The starting design is a 94-residue minibinder that sits against the strands and loops of its target, an 8-oxo-dGTP diphosphatase from Bacillota. All structures and effects on binding described here are computed, and none has been tested experimentally.

Target sequence: MITVTAAIIVSNRKVLITKRSENMSIPNLWEFPGGKLKENESLEDCVVREINEELRVRIKVLRHFTTNHHRYDFGYIKLISFITKIESGFIELKEHADIKWVGVDDLSNYKFAPADIPVVRKLEEEGIWASIQD

Starting design: GKNESVLSLKNPDPNRDWLLEFLDHISKMSLKEAVKFLRNTYGMVPEAFQKVVFGKPVEDAKDAEKIVKKIKKNHDKIRKKVKKEIEKLKKKLQ

Modelled complex:
């Protein structure tokens, strides 16, 4: 099982989505940016580190949003998503093909990686500040 | 960049004027570089400042080149307006 963190980066009532490059697994689909958890790393440190590496910004984790599981041909993914905001820096694309700032009601216009679809659905149903039951 | 990222997160500068730095970055870049920069960063500009910075609210990056050209041409004027608005907000919060 692969544990992956994702950041839902909020600004101006919109969320940032990123497009996976041609060279990535699951290419050319949209996702919330993040990456694999390392040994001896907290979930929050993981998502902060991954966003700095990929987008060159510092984020603050505001809260856990959702956790979901998905089976890909290459492995079983546990995806842990956090609501975040940017504290400093300017976005630079290092690995992704594109980015967009999208209102929650417009997320359905984009094709997402399968593991990210439950996150999109929860955002559409509950909004950015939905309570987490657990 | 692992250690640099961790150090910057530990001690953020609370008096940092991100919007003034944003404008200065655009003014120093080539047109091509500034357009790419704006396409990545426009959503980070607070909504309350978009009219001052961009001339209008911006929902996407379609007009990035036009906006960059306006910012470069009017850099000093826009910078003064932004600084004035920041000072107004600081007084309201005191």
């Amino acid at each position: 099982m692969i544990t992956v963190t994702a950041a839902i980066i909020v600004s101006n009532r919109k969320v940032l989505i990123t497009k996976r490059s041609e060279n990535m697994s699951i290419p050319n689909l949209w996702e919330f940016p993040g990456g694999k958890l390392k040994e001896n790393e907290s979930l929050e440190d993981c998502v902060v580190r991954e966003i700095n590496e990929e987008l060159r910004v510092r984020i603050k984790v505001l809260r856990h949003f959702t956790t979901n599981h998905h089976r890909y041909d290459f492995g079983y993914i546990k995806l842990i998503s956090f609501i975040t905001k940017i504290e400093s820096g300017f976005i630079e694309l290092k690995e992704h093909a594109d980015i967009k700032w999208v209102g929650v009601d417009d997320l359905s216009n984009y094709k997402f990686a399968p593991a990210d679809i439950p996150v999109v659905r929860k955002l559409e149903e509950e909004g950015i500040w939905a309570s987490i039951q657990d | 960049g692992k250690n640099e990222s961790v150090l910057s997160l530990k001690n953020p500068d609370p008096n940092r004027d991100w919007l003034l730095e944003f404008l200065d970055h655009i003014s120093k870049m080539s047109l091509k570089e500034a357009v790419k920069f704006l396409r990545n960063t426009y959503g980070m500009v607070p909504e309350a400042f978009q009219k001052v910075v961009f001339g209008k609210p911006v929902e996407d990056a379609k007009d990035a080149e036009k906006i960059v050209k306006k910012i470069k041409k009017n850099h000093d004027k826009i910078r003064k307006k932004v600084k004035k608005e920041i000072e107004k907000l600081k007084k309201k919060l005191q």

The binder's Trp18, Glu21, Phe22 and His25 in helix 1, with Phe37 in helix 2, gather around the target's Phe90. Further along helix 2, Asn40, Tyr42 and Met44 cover a hydrophobic patch that includes target Ile86, Ile91, Ile99 and Trp101. Binder Gly43, Val45 and Glu47 make backbone hydrogen bonds to target Asn12, and binder Glu59 forms a salt bridge with target Lys14. This design is the current lead, on which each mutant is built until one improves on it.

The first mutant is W18I/T41F. Binder Trp18 lies against target Phe90 and hydrogen-bonds to the Gly89 backbone, while Thr41 in helix 2 grazes target Phe90 and Ile91. In this variant, the interaction is predicted to be greatly weakened. No reliable bound pose emerges. Isoleucine cannot replace the indole's hydrogen bond, though either change could be responsible.

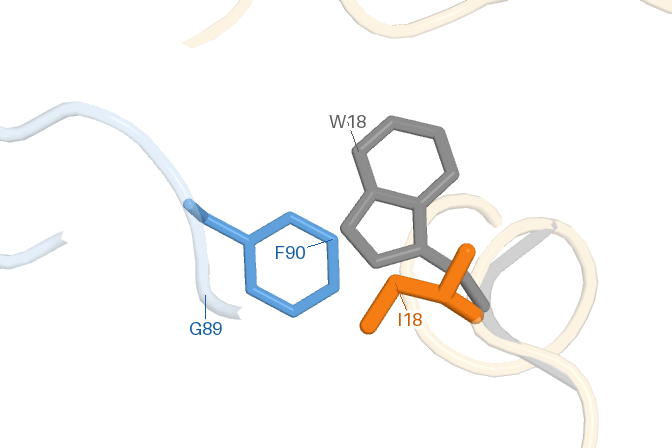
W18I, overlaid on the earlier pose, with the old side chain gray, the new one orange and target Gly89 and Phe90 blue. Here and below, any dashes link polar atoms that lie close in one sampled model; the text counts only contacts that most of the models share.

S5N/L9F/F22L changes two binder loop residues with no steady contact, Ser5 and Leu9, along with Phe22, which rests on target Phe90. Its modeled binding is weaker than that of the current lead. The binder shifts, with Leu22 still on target Phe90 and Phe9 reaching target Val10, Ile128 and Trp129. That new hydrophobic contact may not make up for the smaller side chain at position 22.

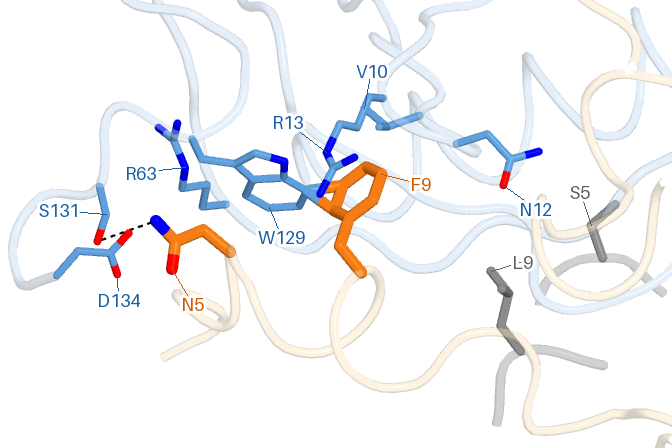
L9F and S5N, with the old binder overlaid on the new pose, near target residues including Val10, Asn12 and Trp129.

M44L alters the binder methionine that touches target Ile86, Phe90, Ile91 and Trp101. Here's my read: probably a large loss in predicted affinity. Leu44 keeps only target Ile86 and Trp101, the pose moves, and binder Glu59 loses its salt bridge. Leucine branches early and likely lacks the reach of methionine, so hydrophobicity alone seems insufficient here.

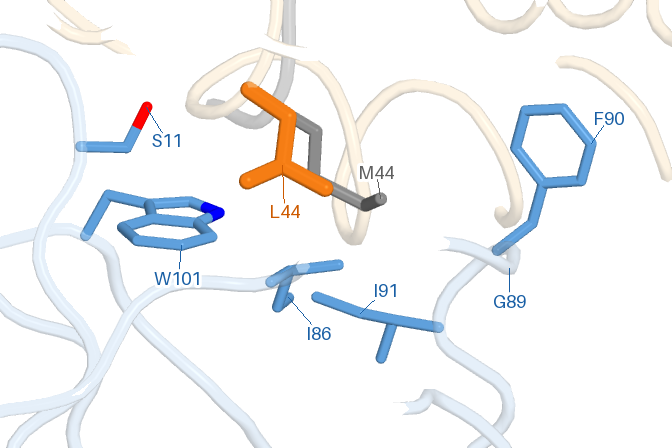
M44L among target Ile86, Phe90, Ile91 and Trp101.

E21D/N40Q/E59W involves three binder contacts: Glu21 with target Phe90, Asn40 with target Ile91 and Ile99, and Glu59 with target Lys14. In this variant, the computed interaction is much weaker. In a shifted pose, Asp21 still meets Phe90, Gln40 keeps Ile99 and gains a backbone hydrogen bond to target Trp101, and Trp59 leans on Lys14. Losing the salt bridge and position 40's contact with Ile91 may both contribute.

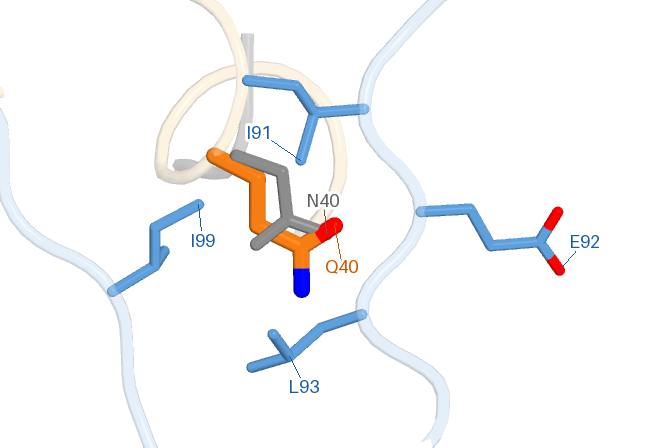
N40Q beside target Ile91, Glu92, Leu93 and Ile99.

E21I/T41F replaces binder Glu21, which lies on target Phe90, and Thr41, which brushes Phe90 and Ile91. Its predicted binding is far weaker than that of the current lead. The model cannot place this mutant with confidence. It shares that behavior and T41F with the first mutant, which casts suspicion on a bulky ring at position 41.

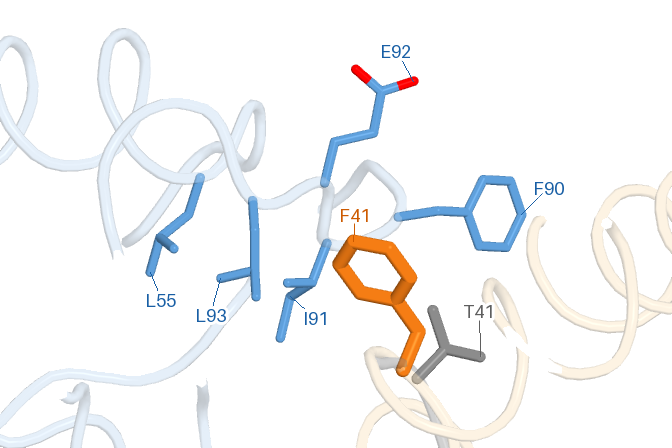
T41F, overlaid on the earlier pose, near target Phe90, Ile91, Glu92 and Leu93.

R39I changes an arginine in the binder's helix 2 that has no lasting contact with the target. My read is a probable large drop in computed affinity. The binder no longer finds a dependable pose, which the contacts do not explain. Perhaps a beta-branched hydrophobic residue suits this helix less well than arginine does.

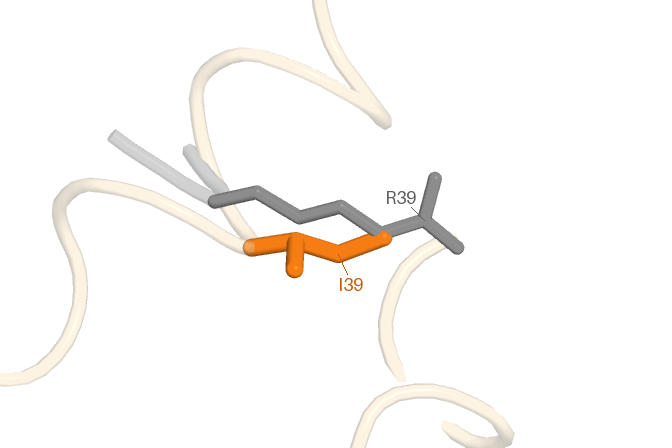
R39I, with no target residue near enough to be drawn.

V58I adds a carbon to a binder loop residue that only skims target Lys14. In this variant, the interaction is predicted to be preserved. The pose shifts and Ile58 makes no steady contact, suggesting that this side chain contributes little to the interface. With no gain, the change is not kept.

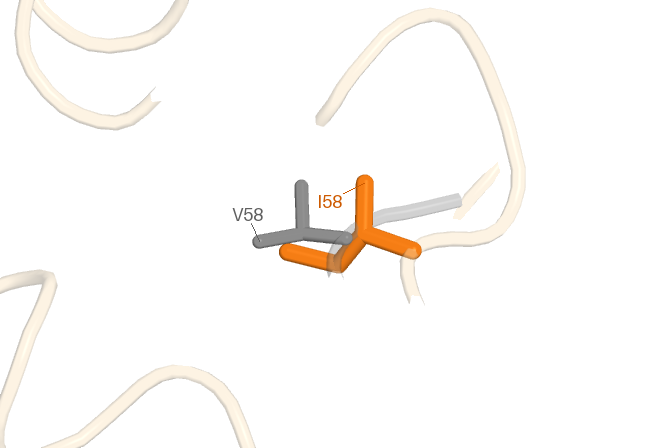
V58I, with no target residue within drawing distance.

F22I/H25V/M44W alters binder Phe22 and His25, both against target Phe90, and Met44 on the hydrophobic patch. Modeled binding falls far below that of the current lead. There is no trustworthy pose to inspect. Two smaller, beta-branched residues may loosen the fit around Phe90, and tryptophan may crowd the patch, but these effects cannot be separated.

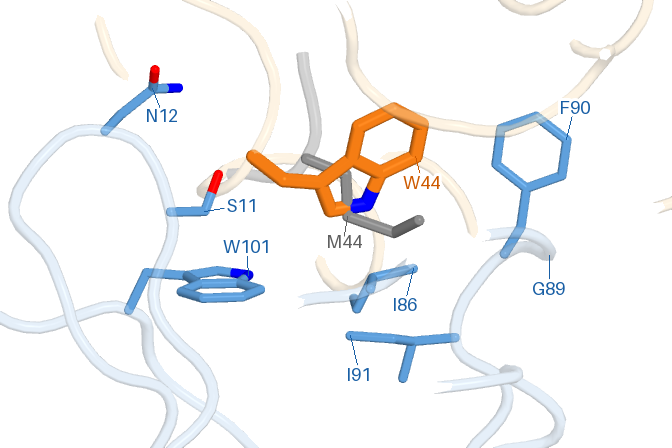
M44W amid target Ile86, Gly89, Phe90, Ile91 and Trp101.

E21F/T41D returns to binder Glu21, on target Phe90, and Thr41, at the edge of Phe90 and Ile91. Here's my read: probably a large loss in predicted affinity. The binder's placement is again uncertain. Aspartate is close to threonine in size, so any harm it does may come from putting a charge beside hydrophobic side chains.

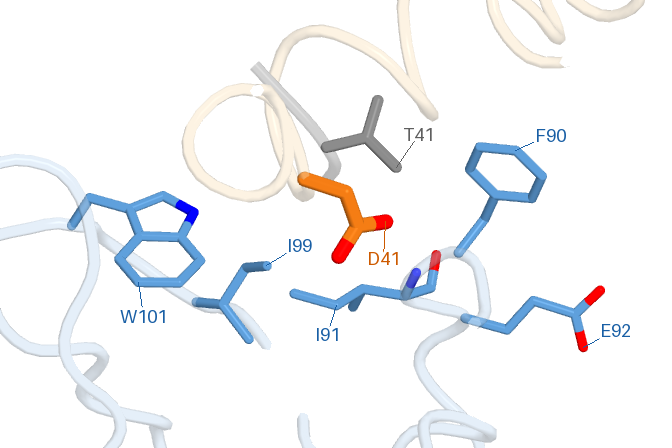
T41D, overlaid on the earlier pose, near target Phe90, Ile91, Ile99 and Trp101.

E21I/E59W replaces two binder glutamates, one resting on target Phe90 and the other paired with target Lys14. In this variant, the modeled interaction is weakened. The binder moves, with Ile21 still on Phe90 and Trp59 making a backbone hydrogen bond to Lys14. That bond may be a poor substitute for the attraction between opposite charges.

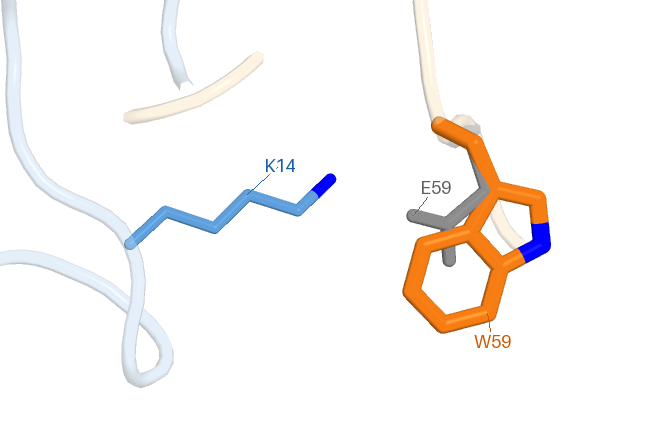
E59W next to target Lys14.

L9E/G43L changes binder Leu9, a loop residue without steady contact, and Gly43 in helix 2, whose backbone hydrogen-bonds to target Ser11 and Asn12. Its binding is predicted to be far weaker than that of the current lead. No convincing pose results. Glycine may allow a close backbone approach that leucine blocks, although the new charge at position 9 could also matter.

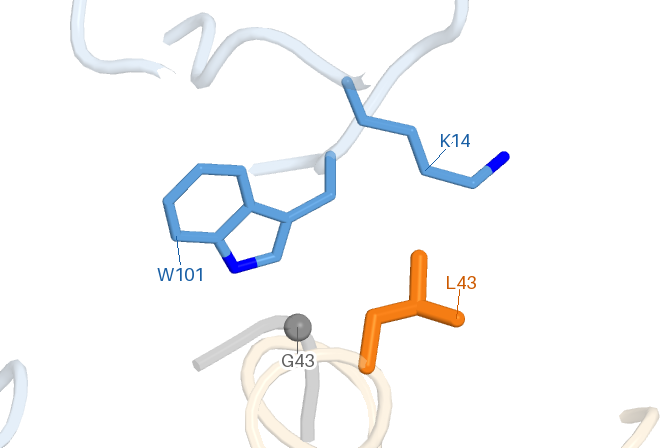
G43L near target Lys14 and Trp101.

T41L changes only the binder threonine that lightly touches target Phe90 and Ile91. I read this as a probable steep loss in computed affinity. This change alone is enough to leave the pose unresolved. Together with the phenylalanine and aspartate mutants, it suggests that the site needs a small, uncharged residue, however faint its contact looks.

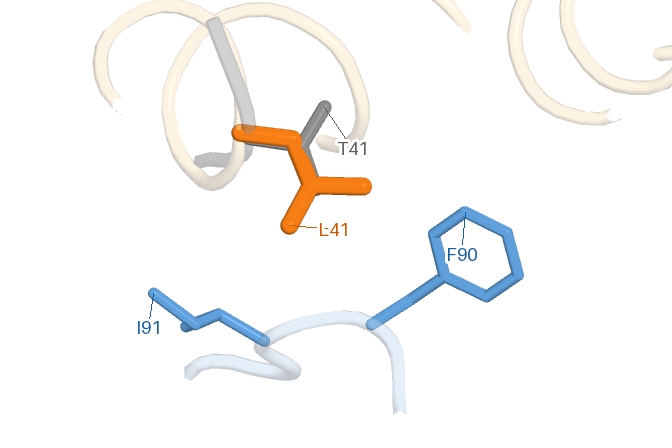
T41L beside target Phe90 and Ile91.

P46T replaces a binder loop proline that grazes target Asn12. In this variant, the predicted interaction is greatly weakened. Thr46 touches Asn12 just as lightly, though the pose shifts, so its own contact offers no explanation. Proline's rigidity may help position its neighbors, Val45 and Glu47, for their backbone hydrogen bonds.

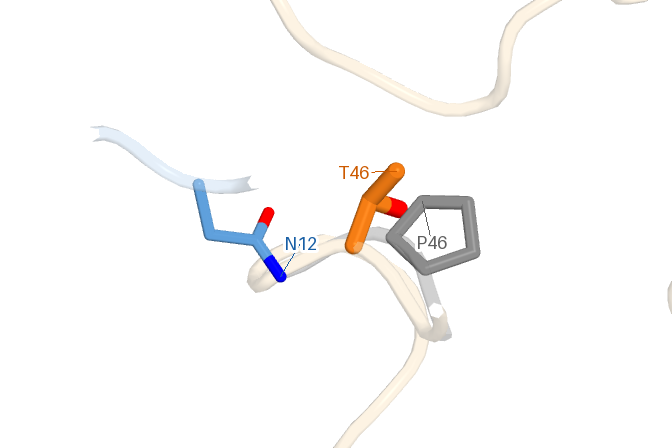
P46T next to target Asn12.

F22L/N40D/T41M alters binder Phe22, on target Phe90, Asn40, on target Ile91 and Ile99, and the lightly engaged Thr41. Its computed binding is far weaker than that of the current lead. The model settles on no reliable arrangement. This fits the earlier replacements of Thr41, though a charged Asp40 facing two isoleucines could add to the cost.

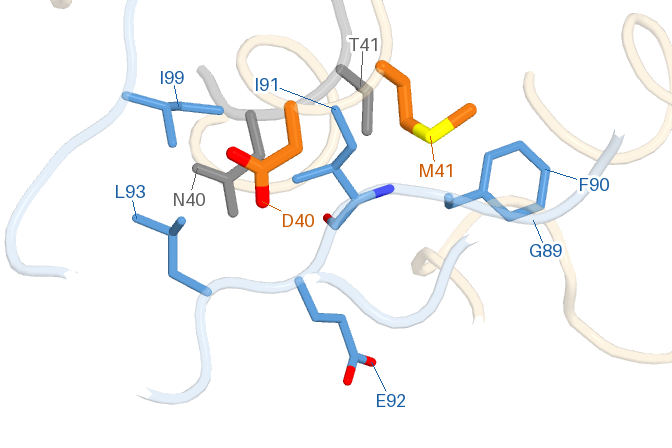
N40D and T41M, overlaid on the earlier pose, near target Phe90, Ile91, Leu93 and Ile99.

H25K changes the histidine in the binder's helix 1 that sits against target Phe90. Here's my read: probably a gain in predicted affinity. Lys25 keeps that contact as the pose adjusts. Its flexible chain may fit the ring better, or its charge may favor the aromatic face, but the contacts do not settle the reason. This mutant becomes the current lead.

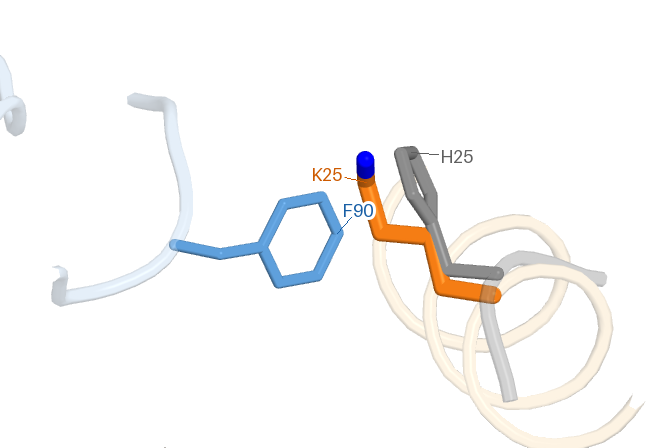
H25K against target Phe90.

N40L/M44Q/A48R is built on the H25K design. There, binder Asn40 touches target Ile91 and Ile99, Met44 touches target Ile86, Ile91 and Trp101, and Ala48 in helix 3 has no steady contact. In this variant, the interaction is predicted to be strengthened. Leu40 adds target Glu92 and Leu93 to its contacts. Gln44 gives up Trp101 but stays on Ile86 and Ile91 and hydrogen-bonds to the target backbone at Gly89 and Ile91, while Arg48 remains unengaged.

Leucine plausibly suits the hydrophobic surface at position 40, and glutamine offers a reach like methionine's with an amide tip that can satisfy backbone groups. No single change can be given the credit, and all three pass into the current lead.

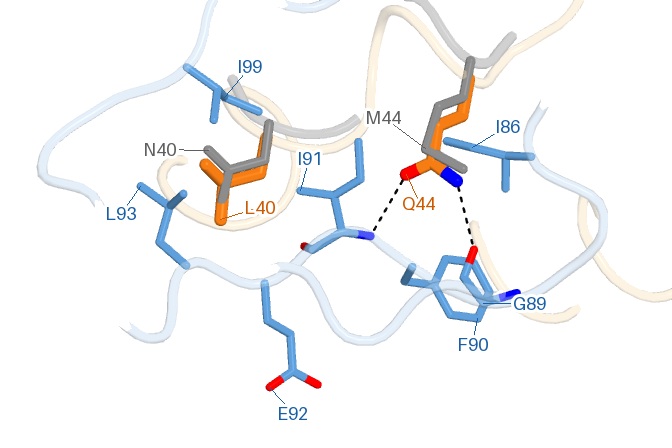
M44Q and N40L with target Ile86, Gly89, Ile91, Glu92, Leu93 and Ile99.

L40F/V45F/E47F replaces binder Leu40, on target Ile91, Glu92, Leu93 and Ile99, together with loop residue Val45 and helix 3 residue Glu47, both bonded through the backbone to target Asn12. Its modeled binding is far weaker than that of the current lead. Phe45 and Phe47 keep those bonds, but the pose shifts, Phe40 loses Glu92, and binder Gly43 loses its bond to Asn12. The added bulk may keep the binder from seating closely.

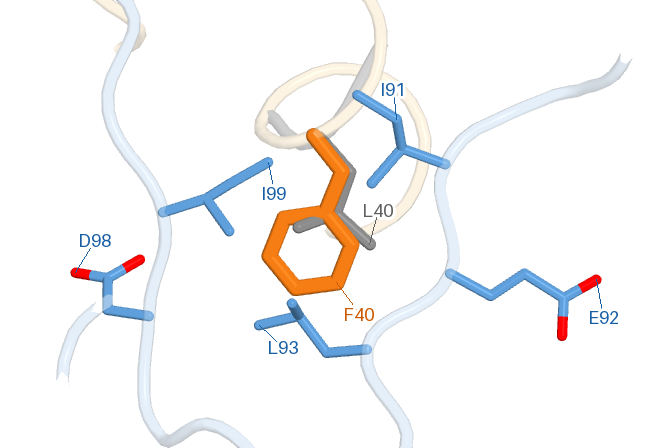
L40F near target Ile91, Glu92, Leu93 and Ile99.

N15L/K56M changes binder Asn15 in helix 1, which just reaches target Glu87, and Lys56, a binder loop residue with no steady contact. My read is a probable gain in computed affinity. Neither new side chain holds a contact, but the binder's N-terminal loop now engages target Glu87: Ser5 rests against it and Val6 forms a backbone-to-backbone hydrogen bond. The benefit therefore seems indirect, and it comes even though binder Glu4 brings a like charge near Glu87. Both changes are kept.

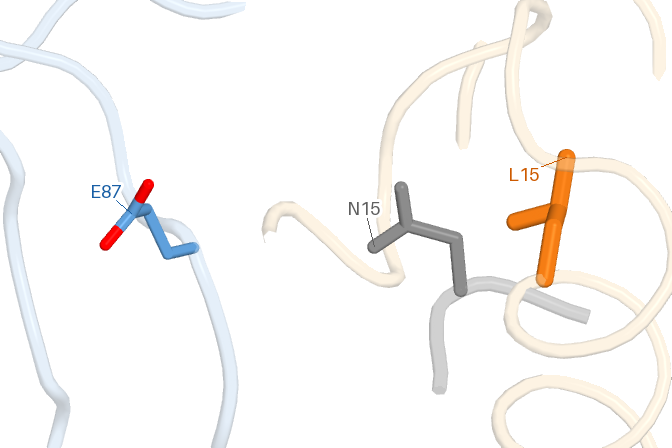
N15L near target Glu87.

The best design overall is thus N15L/H25K/N40L/M44Q/A48R/K56M. It has a confidently modeled interface and is predicted to bind far better than the starting design.

Final design: GKNESVLSLKNPDPLRDWLLEFLDKISKMSLKEAVKFLRLTYGQVPERFQKVVFGMPVEDAKDAEKIVKKIKKNHDKIRKKVKKEIEKLKKKLQ

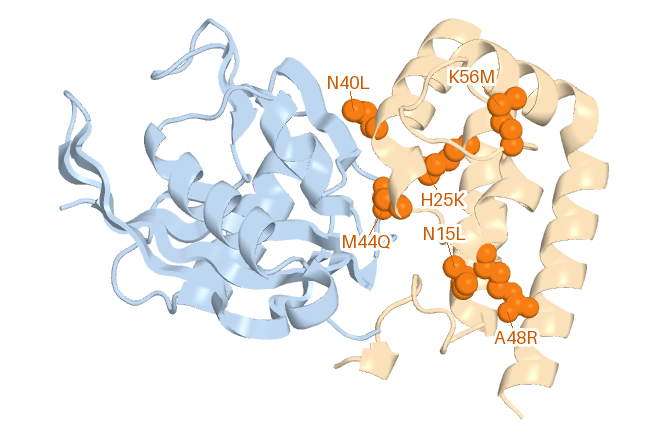
The whole final complex, with the target pale blue, the binder pale orange and side chains that differ from the start as orange spheres.

The predictions favor a binder that surrounds the target's Phe90, using aromatic residues at positions 18, 22 and 37, glutamate at 21 and lysine at 25. On the neighboring patch, they favor leucine at 40 together with glutamine at 44, a pairing that covers target Ile86, Ile91, Leu93 and Ile99 while hydrogen-bonding to the backbone of Gly89 and Ile91. Binder Tyr42 supplies an aromatic partner for target Trp101. Backbone hydrogen bonds carry much of the rest, from binder Gly43, Val45 and Glu47 to target Asn12, and from binder Val6 to target Glu87.

The predictions also favor keeping the binder's Arg39, Thr41 and Pro46, since a single replacement at each is very costly despite little or no direct contact. Leucine at 44 is likewise best avoided. With less certainty, because the changes came in groups, the models argue against shrinking the aromatics around target Phe90, putting a large side chain at binder position 43, exchanging binder Glu59 for tryptophan, or loading positions 40, 44, 45 and 47 with bulky rings.